# Swap by Swap: Reshaping a Nanobody Against a PqqD Family Protein

The target is a PqqD family protein, shown here as a sequence that may be only one of its domains: MLAMKIEISDEVLFQEVSGETVLLDLASEQYFGLDAVGTRVWQLLGAGASAEAVVETLLEEYEVEREQLAADIDELLGRLAEAGLIRIVDEAGD

The starting nanobody, with residues numbered straight along the chain: QVQLVESGGGLVQAGGSLRLSCAASGYLDDNYILGWFRQAPGKEREGVAAMNNDGDSTLYADSVKGRFTISRDKGKNTVYLQMDSLKPEDTATYYCAALLAQRYGRPDWQWGQGTQVTVSS

Every structure and every outcome below was computed, not measured, so real experiments could disagree.

1. The first step made two swaps in the nanobody, Tyr32Arg in the first binding loop (CDR1) and Ser57Arg in the second (CDR2). Tyr32 had only grazed the target's Gln15, and Ser57 had made equally marginal contact with the target's Leu13. The double variant was expected to be a weaker binder than the starting design, which stayed the current lead. The model could not place the variant reliably, so its new contacts cannot be read. One possible reason is that a charged arginine at position 57 suits the greasy Leu13 poorly, but the two swaps were not separated.

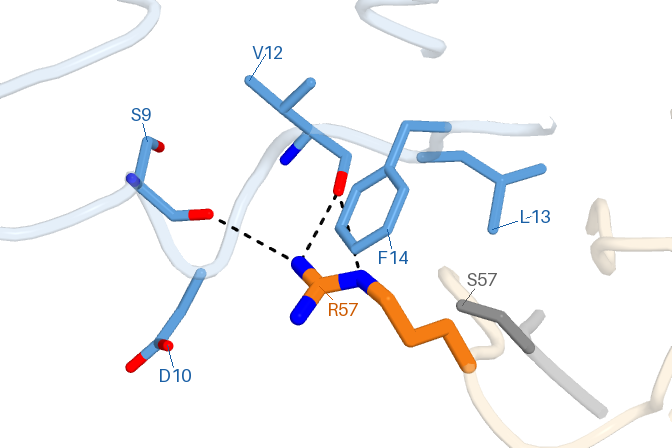
Close-up of Ser57Arg near the target's Ser9, Asp10, Val12, Leu13 and Phe14, with the old side chain gray, the new one orange and the target's residues blue. The close-ups each come from a single predicted structure, whose polar contacts are dashed; the description keeps to bonds found in a majority of the models.

2. The next step paired Leu59Phe in CDR2 with Pro107Lys in the third binding loop (CDR3). Leu59 had nestled against the target's Glu11, Val12, Leu13 and Leu26. Pro107 had rested on the target's Tyr31 and bonded to it through its own backbone. With both swaps in place, the nanobody was predicted to bind far more weakly, and the current lead was kept. No trustworthy placement came with this result. Phenylalanine's bulk may have suited the site at Leu59 badly, though lysine could equally be to blame.

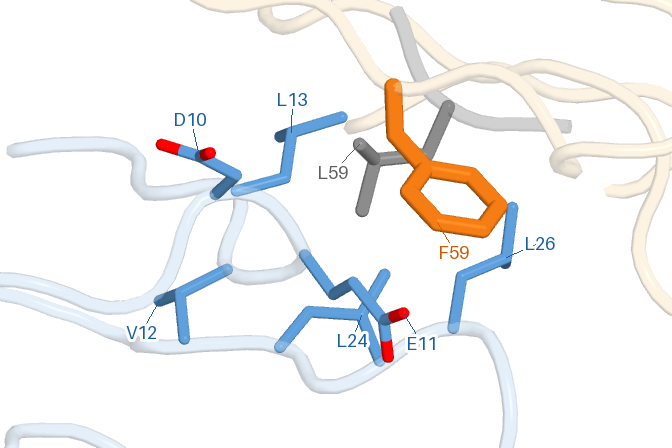
Close-up of Leu59Phe with the target's Asp10, Glu11, Val12, Leu13, Leu24 and Leu26.

3. Leu99Ser, in CDR3, was tested alone. Leu99 had sat against the target's Val22 and Tyr31, one aliphatic and one aromatic neighbor. The serine version was expected to be a weaker binder, so the current lead did not change. Its pose was too uncertain to show what Ser99 touched. Serine is small and polar, so a loss of greasy contact is a reasonable inference.

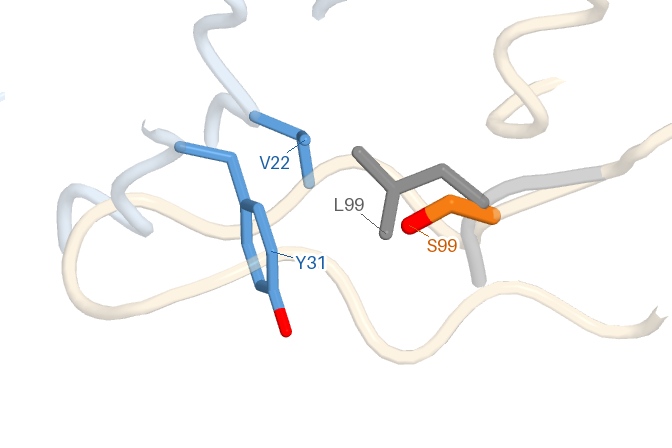
Close-up of Leu99Ser, the variant laid onto the earlier design's pose, with the target's Val22 and Tyr31.

4. The same position was then given a large aromatic residue, Leu99Tyr, in place of the leucine that met the target's Val22 and Tyr31. A far weaker binder was expected, and leucine stayed in the current lead. Again the modelled position of the new side chain could not be relied on. Tyrosine is bulkier than leucine and carries a polar hydroxyl, either of which may have been unwelcome here.

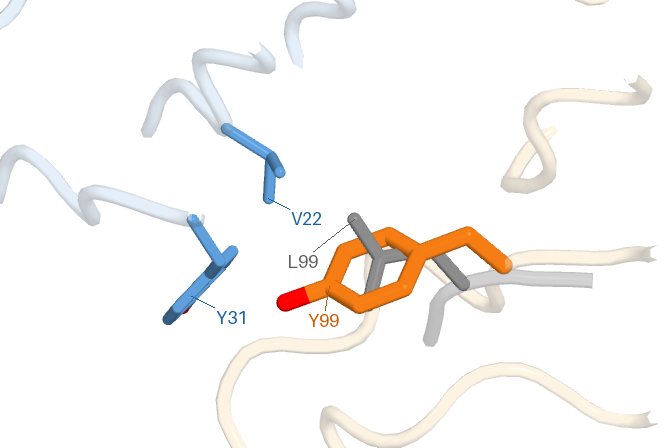
Close-up of Leu99Tyr with the target's Val22 and Tyr31.

5. Asn52His changed a CDR2 residue with two roles: Asn52 had lain against the target's Leu13, and its side chain had hydrogen-bonded to the backbone of the target's Phe14. By prediction, the histidine variant bound far more weakly, and it was not carried forward. The model left His52's contacts unresolved. Histidine can also form hydrogen bonds, so its larger ring, rather than a lack of polarity, may be the problem.

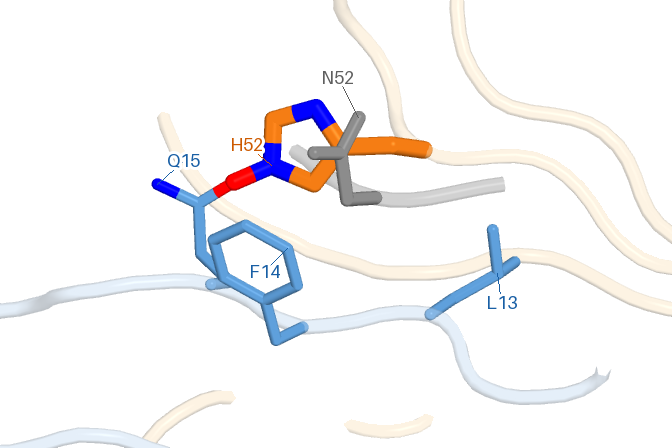
Close-up of Asn52His with the target's Leu13, Phe14 and Gln15.

6. Position 52 changed again in Asn52Thr, this time together with Ala101Val in CDR3. Asn52 still held the target's Phe14 backbone and touched Leu13, while Ala101 only brushed the target's Val22. The pair was expected to be a weaker binder than the current lead, which stood. Neither new residue was placed with confidence. Threonine lacks asparagine's amide group and may not replace its hydrogen bond, but valine's share in the loss is unknown.

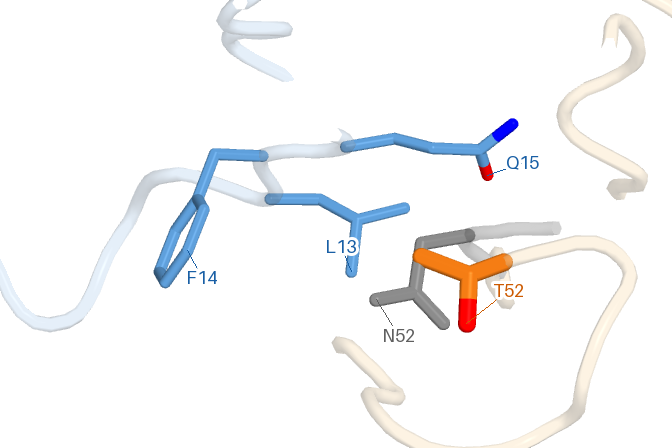
Close-up of Asn52Thr with the target's Leu13, Phe14 and Gln15.

7. This step combined two swaps already seen, Tyr32Arg and Leu99Tyr. In the current lead, Tyr32 made marginal contact with the target's Gln15, and Leu99 covered Val22 and Tyr31. Together the swaps were predicted to give a weaker binder, and neither was kept. The variant's contacts could not be read with any certainty. The result agrees with the loss expected from Leu99Tyr alone, and it does not show what Arg32 contributed.

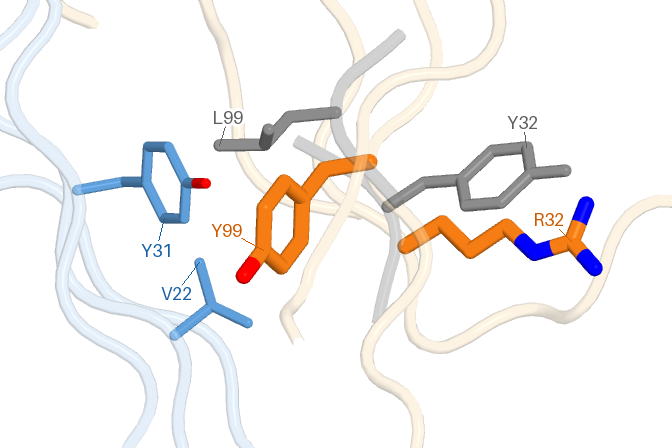
Close-up of Leu99Tyr and Tyr32Arg with the target's Val22 and Tyr31.

8. Two neighboring CDR1 residues became large aromatics, through Asp30Tyr and Asn31Trp. Asp30 had no lasting contact with the target, and Asn31 only skimmed its Gln15, Glu16 and Val17. The new version was expected to bind about as well as the current lead, which was retained. Tyr30 still found no lasting partner, and Trp31 only grazed Val17. Large rings that gain so little contact would plausibly change little.

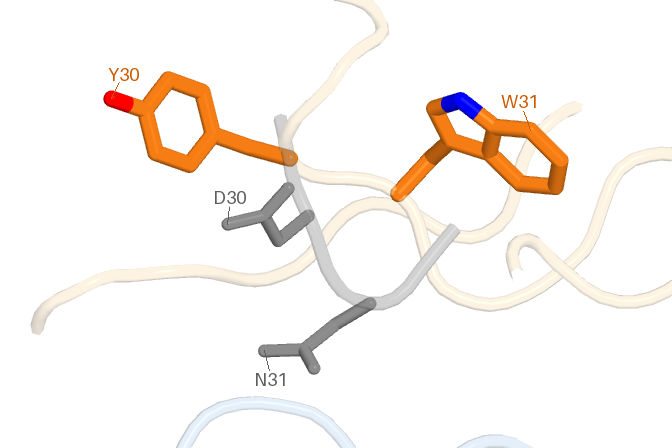
Close-up of Asn31Trp and Asp30Tyr, the old binder laid onto the new pose, with no target residue close enough to be drawn.

9. Ile33Leu exchanged one greasy CDR1 residue for another of the same size. Ile33 had been buried against the target's Leu13, Val22 and Leu24. Predicted binding was essentially unchanged, so isoleucine remained in the current lead. Leu33 kept Leu13 and Leu24 but lost Val22, and the nanobody's Trp109 lost its contact with Leu24. The similar size and greasiness of the two residues may explain why so little changed overall.

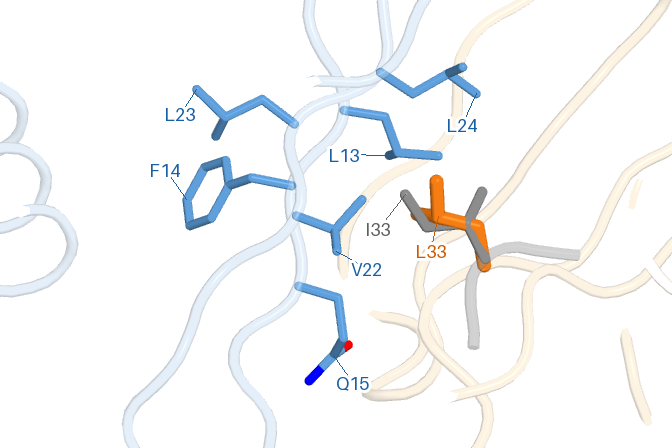
Close-up of Ile33Leu with the target's Leu13, Phe14, Gln15, Val22, Leu23 and Leu24.

10. Asn31Thr returned to the CDR1 residue that skimmed the target's Gln15, Glu16 and Val17. This single swap was expected to make a stronger binder, and it became the current lead. Thr31 itself still made only light contact, with Gln15 and Val17, but the neighboring Tyr32 now also rested against the target's Thr21. Threonine's methyl group may suit Val17 better than asparagine's amide, although such small changes in contact do not fully explain the gain.

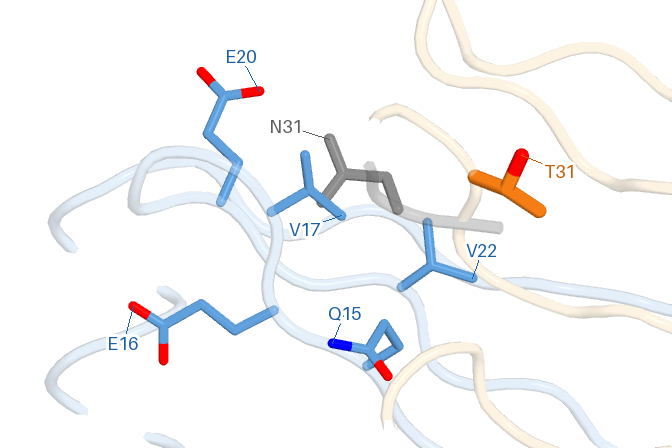
Close-up of Asn31Thr with the target's Gln15, Glu16, Val17, Glu20 and Val22.

11. Starting from the Thr31 design, Asp30Asn and Tyr32Gly were made together. Asp30 had grazed the target's Val17, while Tyr32 had lain across Gln15, Val17, Thr21 and Val22. The double variant was predicted to be a stronger binder and replaced the current lead. Asn30 still only grazed Val17, and Gly32 kept just light contact with Gln15 and Val17. Elsewhere, Ile33 and Leu99 both met Val22, and Ala101 met Val17, while Leu59 lost Leu26 and Pro107 lost its backbone bond to Tyr31. Removing the large tyrosine may have let its greasy neighbors in closer, but the two swaps were never tested apart.

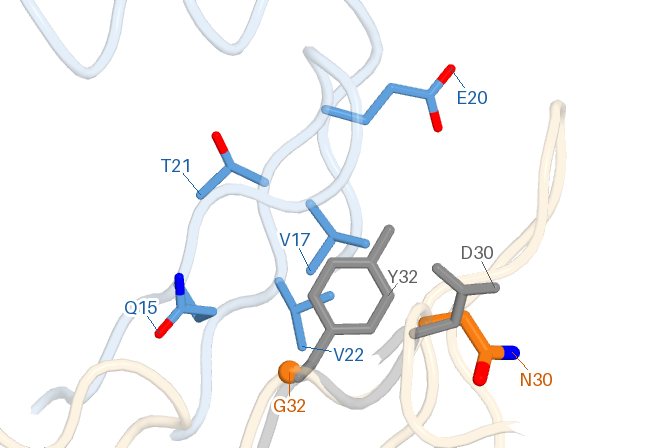
Close-up of Tyr32Gly and Asp30Asn with the target's Gln15, Val17, Glu20, Thr21 and Val22.

12. Ile33Val and Leu99Met altered two greasy residues at once. Ile33 had covered the target's Leu13, Val22 and Leu24, and Leu99 had covered Val22 and Tyr31. The result was expected to be a far weaker binder, and both original residues stayed. Val33 lost Val22, yet Met99 held Val22 and Tyr31 while adding Leu23 and Leu24, and Leu59 regained Leu26. The contacts therefore do not explain so large a drop.

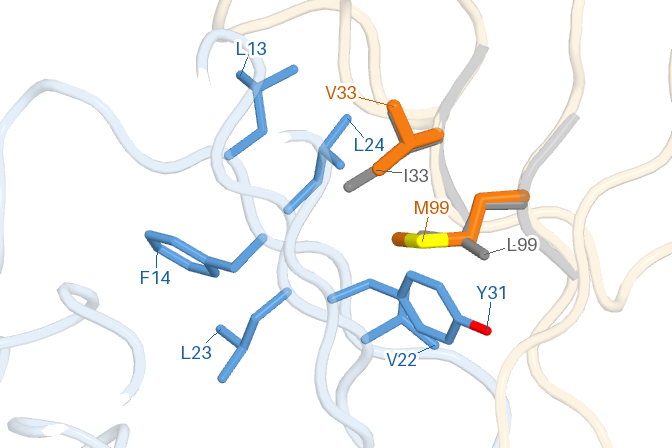
Close-up of Leu99Met and Ile33Val with the target's Leu13, Phe14, Val22, Leu23, Leu24 and Tyr31.

13. Leu59Met was a single swap in CDR2, where Leu59 now rested on the target's Glu11, Val12 and Leu13. Little difference in binding was predicted, and the current lead kept its leucine. Met59 touched Glu11, Leu13 and Leu26, giving up Val12. Both side chains are greasy and similar in size, which may be why one could stand in for the other.

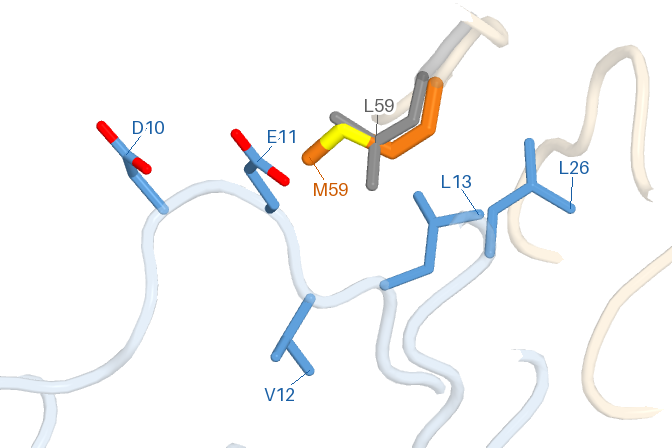
Close-up of Leu59Met with the target's Asp10, Glu11, Val12, Leu13 and Leu26.

14. Two CDR3 swaps came together, Tyr104Arg and Pro107Thr. Tyr104 had just reached the target's Glu20, and Pro107 had rested on Val22, Phe32 and Gly33. The pair was expected to be a stronger binder and became the current lead. Arg104 gained a hydrogen bond to Glu20 through its backbone, Thr107 sat against Tyr31, Phe32 and Gly33, and the nanobody's Asp108 now bonded to Tyr31. Arginine's positive charge may also favor the acidic Glu20, but credit cannot be divided between the swaps.

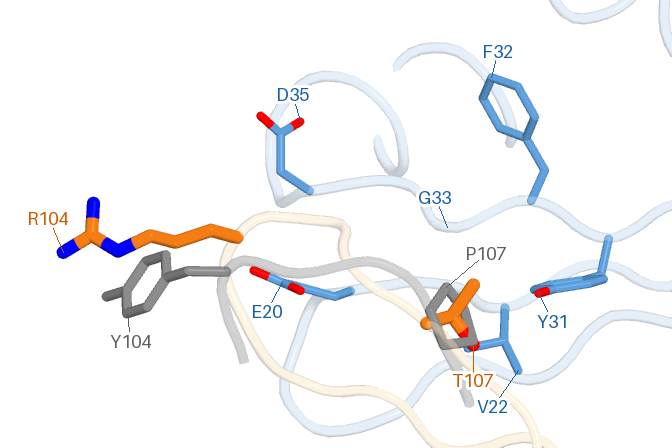
Close-up of Pro107Thr and Tyr104Arg with the target's Glu20, Val22, Tyr31, Phe32, Gly33 and Asp35.

15. Gly105Arg and Asp108Ile changed the same loop. Gly105 had bonded to the target's Glu20 through its backbone, and Asp108 had hydrogen-bonded to Tyr31. Together they were expected to yield a weaker binder, so the current lead stood. Neither new residue held a lasting contact. Arg104 also lost its bond to Glu20, and Thr107 exchanged Phe32 and Gly33 for Val22. Isoleucine cannot replace aspartate's side-chain hydrogen bond, which may be part of the cause.

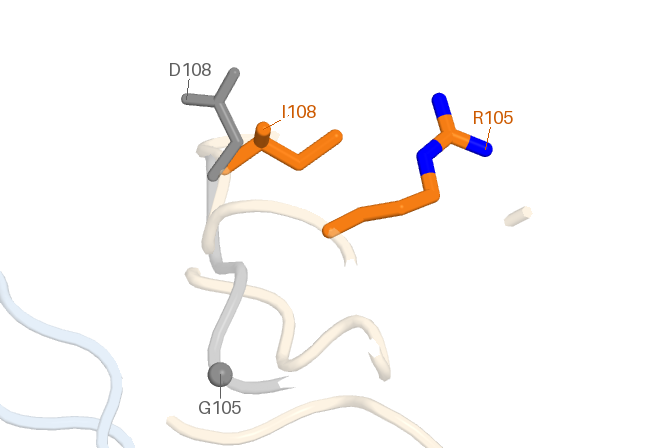
Close-up of Gly105Arg and Asp108Ile, the old binder laid onto the new pose, with no target residue close enough to be drawn.

16. Ala101Ile enlarged a small CDR3 residue that lay against the target's Val17. The variant was predicted to be a weaker binder, and alanine was kept. Ile101 actually touched more of the target, reaching Val17, Glu20 and Thr21. However, Thr107 moved from Phe32 and Gly33 to Val22, and Asp108 lost its bond to Tyr31. The added bulk may have disturbed the rest of the loop.

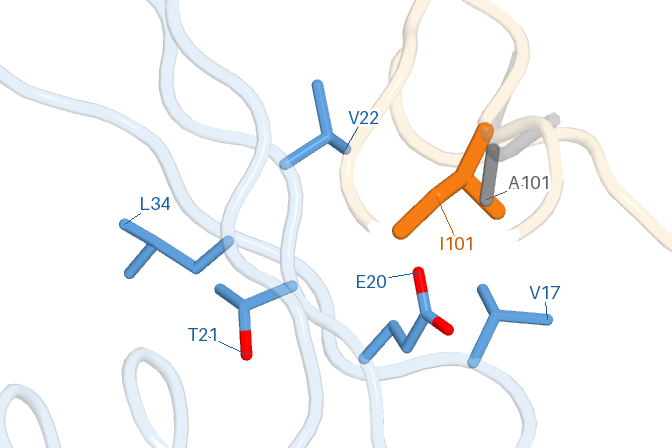
Close-up of Ala101Ile with the target's Val17, Glu20, Thr21, Val22 and Leu34.

The overall best was the design from step 14, which carries Asp30Asn, Asn31Thr, Tyr32Gly, Tyr104Arg and Pro107Thr and is expected to be a far stronger binder than the start: QVQLVESGGGLVQAGGSLRLSCAASGYLDNTGILGWFRQAPGKEREGVAAMNNDGDSTLYADSVKGRFTISRDKGKNTVYLQMDSLKPEDTATYYCAALLAQRRGRTDWQWGQGTQVTVSS

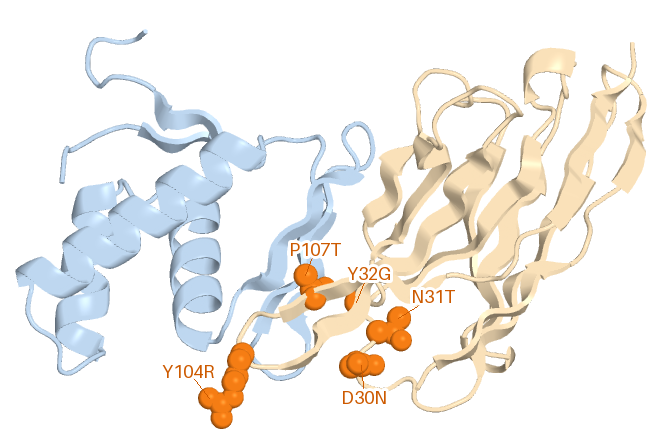
The whole final complex, with the target pale blue, the binder pale orange, and the side chains that differ from the start shown as orange spheres.

What this target wants, as far as the predictions go, is a greasy center with well-placed polar contacts around it. At position 99 they favor leucine, which meets Val22 and Tyr31; serine and tyrosine each lost alone, and methionine lost alongside Val33. Position 33 accepts isoleucine or leucine against Leu13 and Leu24, and position 59 accepts leucine or methionine. Position 52 favors asparagine, whose side chain holds the Phe14 backbone.

In CDR1, threonine at 31 helped by itself. Glycine at 32 helped together with Asn30, whereas arginine at 32 appeared only in losing pairs. In CDR3, Arg104 and Thr107 are favored as a pair, and small Ala101 is favored over isoleucine. Gly105 and Asp108 are best left alone, though they were changed only together.

Some contacts in the final model were never tested by a swap: Asn53 and Asp54 bonding to Gln15, Gly47 bonding to Glu29 through its backbone, Arg45 forming a salt bridge with Glu29, and Trp109 resting on Leu24 and Tyr31. Keeping them is the cautious choice. The main things to avoid are extra bulk at 52, 99 and 101, and the assumption that more contacts always mean stronger predicted binding.